# Fitting a minibinder to a helical DUF3077 protein

Covering a long, helical protein surface poses a chemical problem: nonpolar side chains must be shielded from water without stranding the polar and charged groups among them. Here that surface belongs to a DUF3077 domain-containing protein from Pseudomonadota, and the binder has 63 residues, with two helices joined by a loop. All structures and binding effects described here come from prediction rather than measurement.

Target sequence: MQPAMHCAALLNSHKAGCVMAKTQSTVIAPSPADHASDIAELIFQTALVNHALETTRNLSRIYADLAHEVPDDSSAVTLDAKALRGMMTFFTAQLDEALESLDVVIALLSQLEKPAA

Starting binder: DEEARELAKALRKLLRFIEAIPVNKVDKKPAKELQKGVDELIEKQKEVEKMIEELFDDDDDDD

The two are predicted to dock like this:
């Protein structure tokens, strides 16, 4: 238990009044043997993946709406090529961010599953 | 983590599909395929979320 001398360690775990968020590295618990920290990181990174995927879905709907507005006598809408390029770049950026977060999720899941064997 | 790895594969596949989409015009067929691909990603993500929730619920501070 962390009574009086470990109040700083407890506060570090909650980040409630010891240090600014920028100095989170001062946590006394060095090992990730505690699954609670890994699970919290999983939840956070999964939320980032979900947000990026939802943003991408909204973009795909906007893209589909633009394609639907193409007149039947036209093969495609003449959007500014700069705008289309920007949209596709945003798609890619959102998926890249999702992949980065998902890589963290995969690594944490592999950690947790291996010790459970 | 099998579900998470499948999601990553689907994400990379969709990225390659987006890179192949022409940026000088909008076409209905790529738009439908993009929507379908994103819907699949979201379904896989829900499975990953469920797996993570099971880890949290099963972590019952045992000794």
């Amino acid at each position: 238990m962390q009574p009086a001398m470990h109040c700083a360690a407890l506060l570090n775990s909650h980040k409630a009044g010891c240090v600014m968020a920028k100095t989170q590295s001062t946590v006394i618990a060095p090992s990730p043997a505690d699954h609670a920290s890994d699970i919290a990181e999983l939840i956070f990174q999964t939320a980032l993946v979900n947000h990026a995927l939802e943003t991408t879905r909204n973009l795909s709907r906007i893209y589909a709406d633009l394609a639907h507005e193409v007149p039947d006598d036209s093969s495609a809408v003449t959007l500014d090529a700069k705008a289309l390029r920007g949209m596709m770049t945003f798609f890619t950026a959102q998926l890249d961010e999702a992949l980065e977060s998902l890589d963290v999720v995969i690594a944490l899941l592999s950690q947790l599953e291996k010790p459970a064997a | 983590d099998e579900e998470a790895r499948e999601l990553a594969k689907a994400l990379r596949k969709l990225l390659r599909f987006i890179e192949a989409i022409p940026v000088n015009k909008v076409d209905k067929k790529p738009a439908k395929e993009l929507q379908k691909g994103v819907d699949e990603l979201i379904e896989k993500q829900k499975e990953v979320e469920k797996m993570i929730e099971e880890l949290f619920d099963d972590d019952d501070d045992d000794d």

Each mutant is built on the current lead, the best design so far, and compared with it. Changes always refer to binder residues.

## The first helix and its surroundings

The first mutant combines D1E and R12K. Binder D1 touches target L109 and hydrogen-bonds to S110 and E113, despite sharing the latter's charge; binder R12 rests on target L99 and forms a salt bridge with D103. With these changes, the predicted hold on the target loosens sharply. No reliable binding geometry emerges. Both changes preserve charge, so side-chain reach or shape may matter.

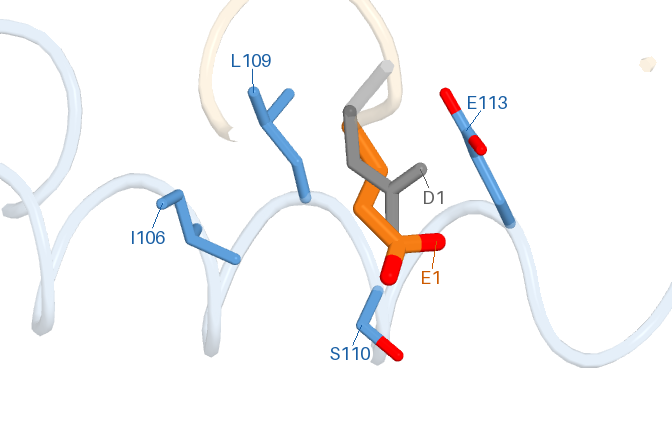
D1E beside target L109, S110 and E113, with the old side chain gray, the new one orange and target residues blue. Each close-up shows one of several predicted models, with close polar atoms joined by dashes; some don't hold up in repeat predictions, and the text doesn't count them.

Next come A4L, where alanine meets target I106, and D39Q, where a second-helix aspartate grazes target R57. The complex is predicted to form less readily, and its arrangement is uncertain. Leucine adds bulk and glutamine removes a negative charge near an arginine; either could be responsible.

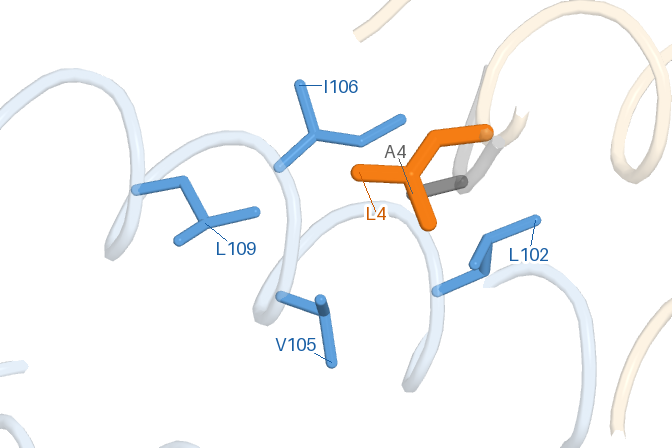
A4L with target L102, V105, I106 and L109.

A8V enlarges an alanine lying against target L102, while N24D alters a loop residue at the fringe of target L84. This mutant's modelled grip is about as tight as before. Valine adds target L99, but the hydrogen bond from binder D1 to target S110 and the R12 salt bridge disappear. Gains and losses may cancel, and the starting design remains the current lead.

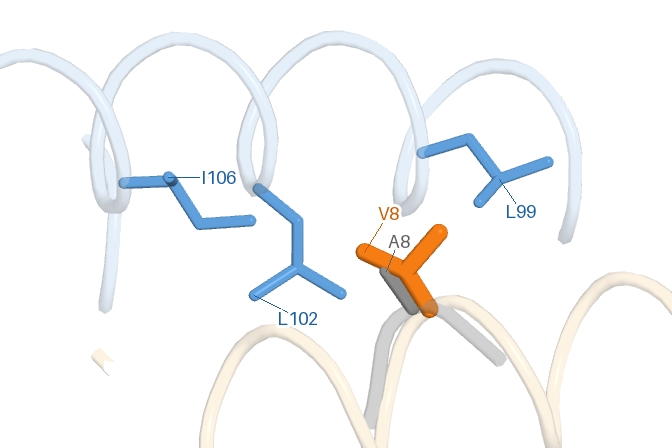
A8V with target L99, L102 and I106.

L7Y and L14Q replace first-helix leucines that cover target L102 and L95, respectively. The pair is predicted to disfavor binding, and the binder cannot be placed with confidence. Both changes bring polar groups to a greasy surface, where they probably shed water without finding hydrogen-bond partners.

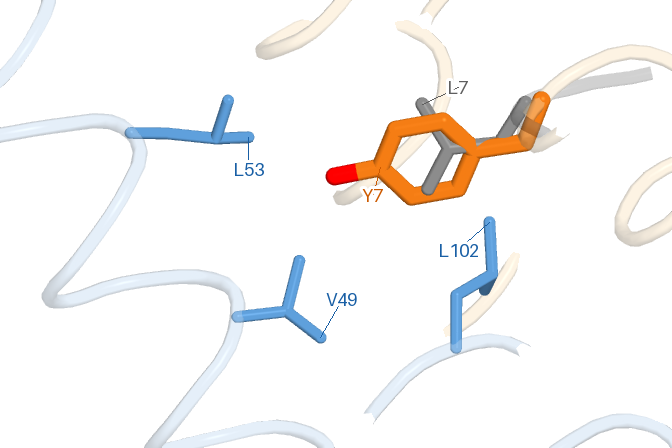
L7Y with target V49, L53 and L102.

## Nonpolar contacts along both helices

I18V shortens a first-helix residue touching target M88 and F91; I52V shortens a second-helix residue touching target L42 and T46. With both, the computed hold tightens. V18 keeps target F91, V52 meets target L42 and I43, and binder Q45 and E49 gain hydrogen bonds to target N50. Slightly smaller branched side chains may let the helices settle better. This mutant becomes the current lead.

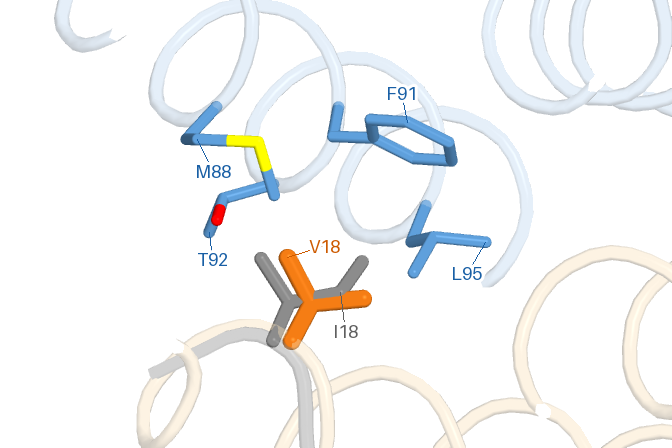
I18V with target M88, F91, T92 and L95.

A8W puts tryptophan in place of the alanine against target L102, and D39Q again alters the aspartate near target R57. The complex is expected to form far less readily. There is no dependable model of its contacts. An indole may be too large for a space that accepts valine, although D39Q could also contribute.

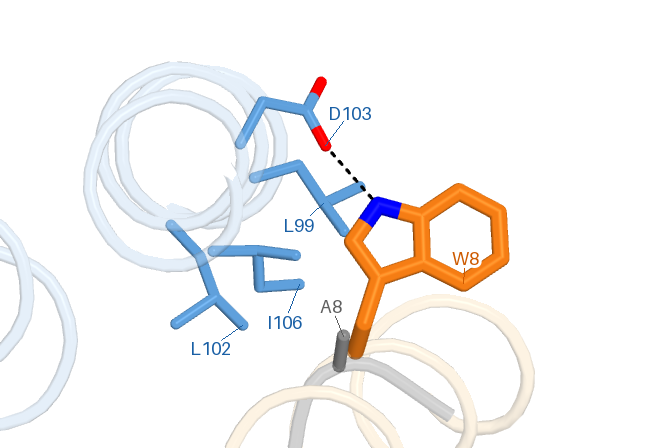
A8W with target L99, L102, D103 and I106.

In the current lead, binder D1 sits near the like-charged target E113, and binder L14 contacts target L95. The next mutant carries D1S and L14F. Its predicted grip is tighter than before. Serine touches target L109 and phenylalanine retains L95, although the hydrogen bonds to target N50 vanish. Relief of repulsion and a broader nonpolar face are both plausible explanations. Both changes are carried forward.

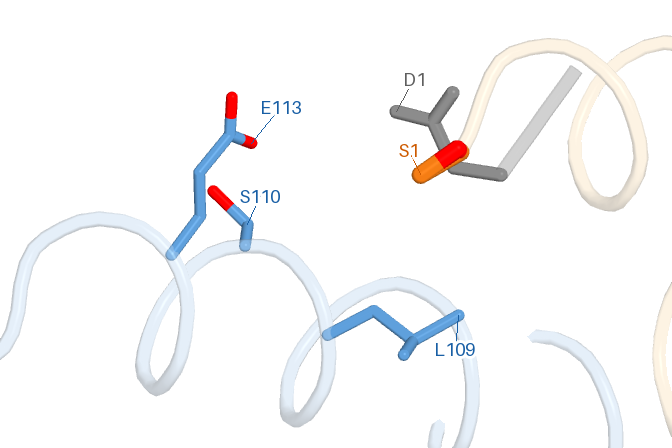
D1S with target L109, S110 and E113.

L11M changes a leucine lying on target A98 and L99, and R16A removes an arginine with no lasting target contact. Together they have an essentially neutral influence on predicted binding. Flexible methionine keeps both partners and also reaches target L53, suggesting that it does much the same job as leucine. Neither change is kept.

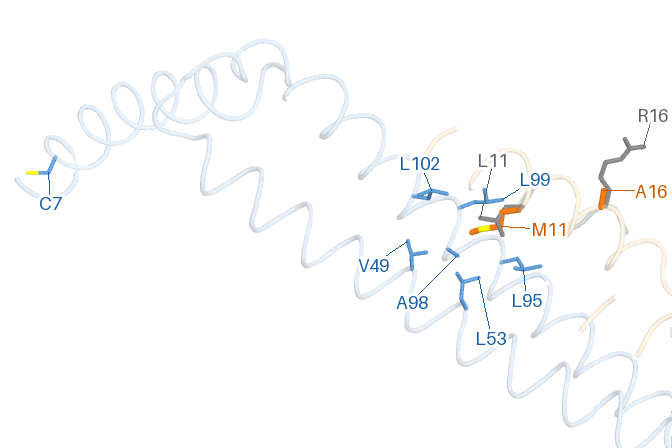
L11M and R16A, with target L53, A98 and L99 among the residues shown.

## The second helix and the connecting loop

P30N and Q35E alter second-helix residues that touch target Y63 and S60, respectively. With this pair, the modelled hold is about the same. Both contacts persist, and glutamate also meets target A64. These positions appear to tolerate polar substitutions, but the current lead stays.

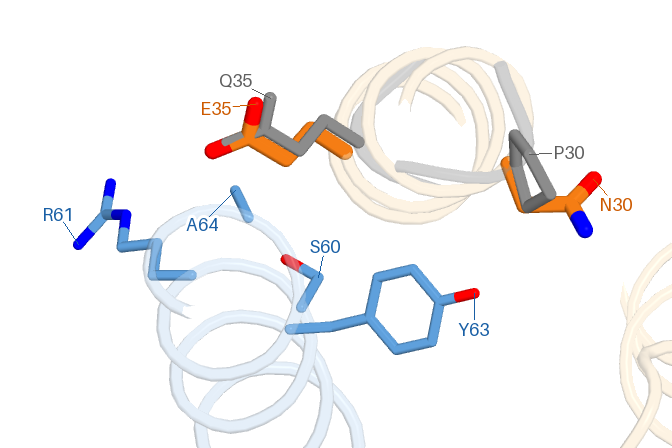
Q35E and P30N with target S60, Y63 and A64.

L41A trims a leucine against target L53. Its partner, Q45I, replaces a glutamine that lies along target V49, N50 and L53 and hydrogen-bonds to the backbone of T46. The complex is predicted to form about as readily. Alanine still touches target L53, and isoleucine covers the glutamine's neighbors without the hydrogen bond. Nonpolar packing may compensate for the loss. The pair is set aside.

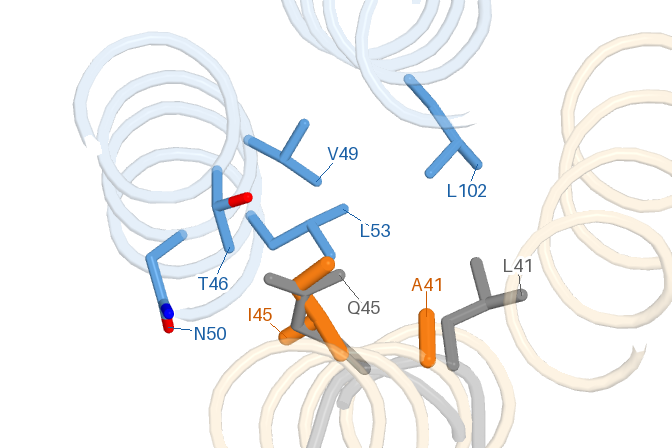
Q45I and L41A with target T46, V49, N50 and L53.

R5L replaces an arginine that only brushes target I106, while A31F enlarges an alanine nestled against target Y63 and A64. This mutant's computed grip is far looser. Leucine packs against target I106, and phenylalanine trades target A64 for L84. Meanwhile, binder V18 loses target F91, and binder V26 loses target Y63. The new ring may wedge this region apart, though its effect is not isolated.

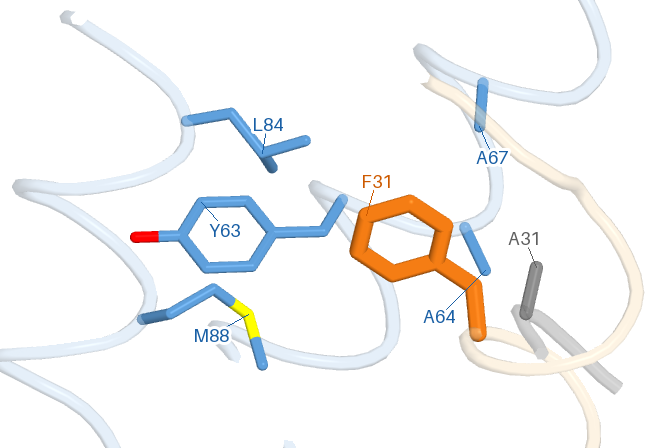
A31F with target Y63, A64 and L84.

I21W changes a loop residue on target M88, and L55V shortens a second-helix leucine in faint contact with target L42, L109 and L112. The combination disfavors binding in the prediction. Tryptophan keeps target M88 and hydrogen-bonds to Y63, and valine meets target L112, but binder P30 loses target Y63 and binder S1 loses target L109. The added contacts apparently fail to repay the rearrangement.

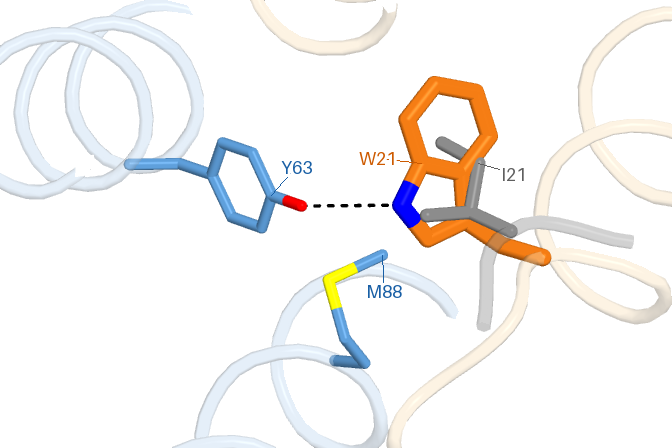
I21W with target Y63 and M88.

V18G removes a side chain that now contacts target F91, T92 and L95, and D39L replaces the aspartate skirting target R57. With these changes, the predicted hold loosens greatly, and no trustworthy complex results. Glycine probably leaves a cavity and destabilizes the helix. However, every mutant replacing binder D39 has fared poorly, so losing that charge may also matter.

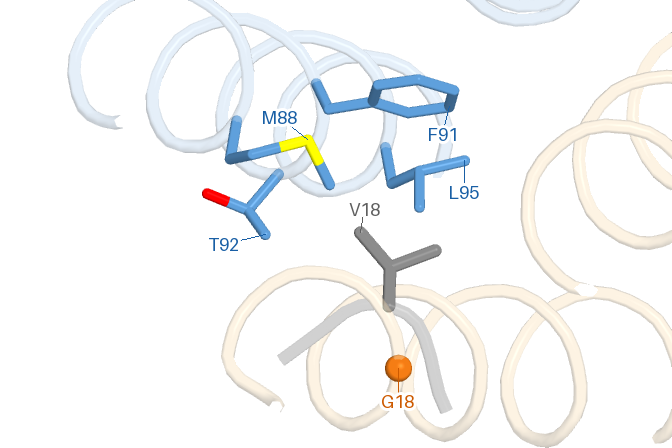
V18G laid onto the earlier design's pose, with target M88, F91, T92 and L95.

A4L returns at the alanine facing target I106, now with V26F, at a loop valine among target Y63, L66, A67 and L84. The complex is expected to form about as readily as before. Leucine adds target V105 and L109, and phenylalanine adds target L79, yet the wider coverage brings no evident benefit and is not kept. Tolerance of A4L here casts suspicion on its earlier partner, D39Q, although the surrounding sequence differs.

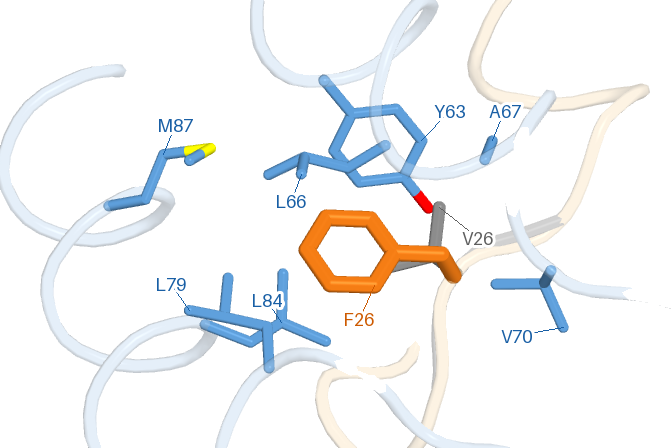
V26F with target Y63, L66, A67, L79 and L84.

## The ends and middles of the helices

R5G removes the arginine glancing off target I106, and F56L replaces a ring resting on target I39 and I43. This mutant's modelled grip is tighter than before. Leucine retains both isoleucines, binder L55 settles against target L112, and glycine remains peripheral. A smaller residue at the second helix's end may allow a closer fit, but either change could supply the gain. This mutant becomes the current lead.

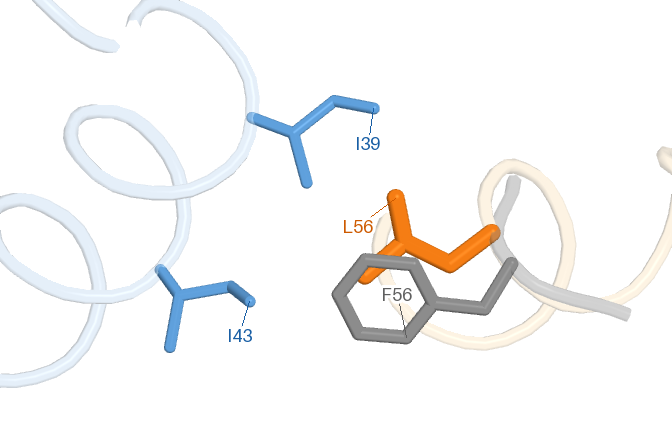
F56L with target I39 and I43.

L7A shortens the leucine on target L102, while Q45H replaces the glutamine hydrogen-bonded to the backbone of target T46. Their joint influence on predicted binding is roughly neutral. Histidine preserves that bond and the nearby packing. Alanine nearly loses target L102, but binder L11 gains target L95, perhaps compensating. The current lead is retained.

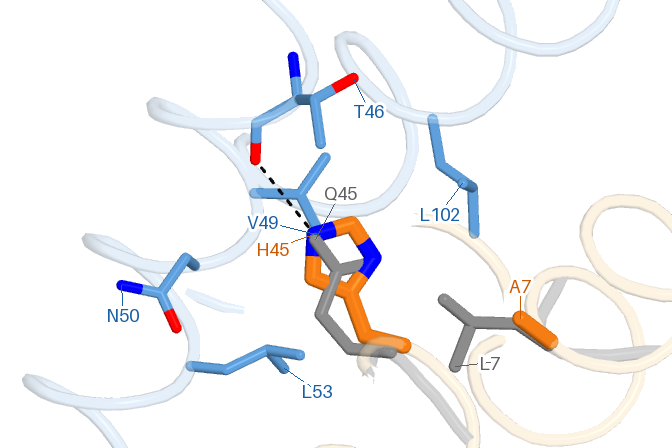
Q45H and L7A with target T46, V49, N50, L53 and L102.

F14M exchanges the ring on target L95 for a flexible chain, and E19K reverses a charge at the margin of target T92. With both, the computed hold is essentially unchanged. Methionine still covers target L95, and lysine stays marginal, suggesting that binder position 14 does not require an aromatic ring. Neither change is adopted.

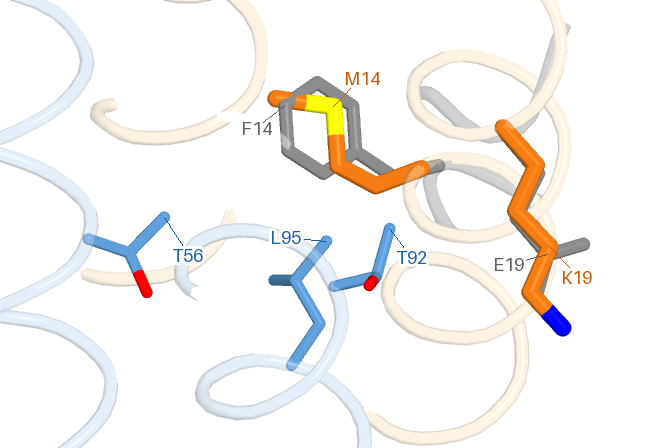
F14M and E19K with target T56, T92 and L95.

## The whole interface

The best design carries D1S, R5G, L14F, I18V, I52V and F56L. It is predicted to bind far better than the starting design, with a confidently modelled interface.

Final binder: SEEAGELAKALRKFLRFVEAIPVNKVDKKPAKELQKGVDELIEKQKEVEKMVEELLDDDDDDD

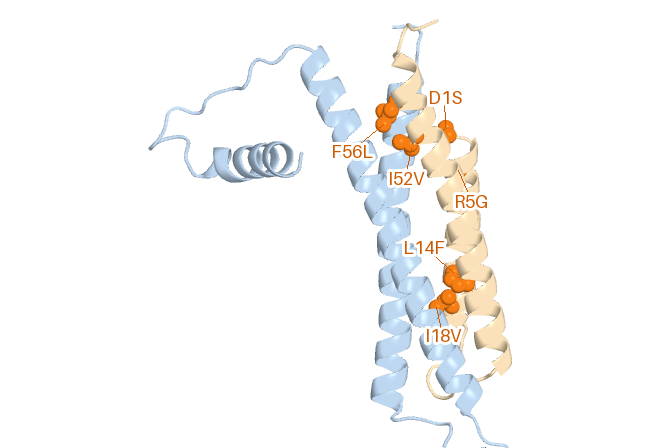
The final complex, with the target pale blue, the binder pale orange and side chains that differ from the start as orange spheres.

The predictions favor continuous nonpolar coverage with closely matched side-chain sizes. On the first helix, that means leucine or methionine at binder position 11 against target A98 and L99, phenylalanine or methionine at 14 and leucine at 15 against target L95, and valine at 18 against target F91. Binder position 8 suits a small residue facing target L102. A neutral serine at binder position 1 accompanies a predicted gain, and the final model retains the salt bridge from binder R12 to target D103.

In the loop, nonpolar binder residues 21, 23 and 26 cover target M88 and the patch around Y63. Along the second helix, the predictions favor alanine at 31 and aliphatic residues at 52 and 56 against target L42, I39 and I43, while binder position 45 accepts glutamine, histidine or isoleucine.

Because the changes come in pairs, the cautions are provisional. The predictions argue against bulky rings at binder positions 8, 21 and 31, polar groups at 7 and 14, glycine at 18, replacement of D39, and the combination of D1E with R12K. They favor a close fit over simply touching more of the target.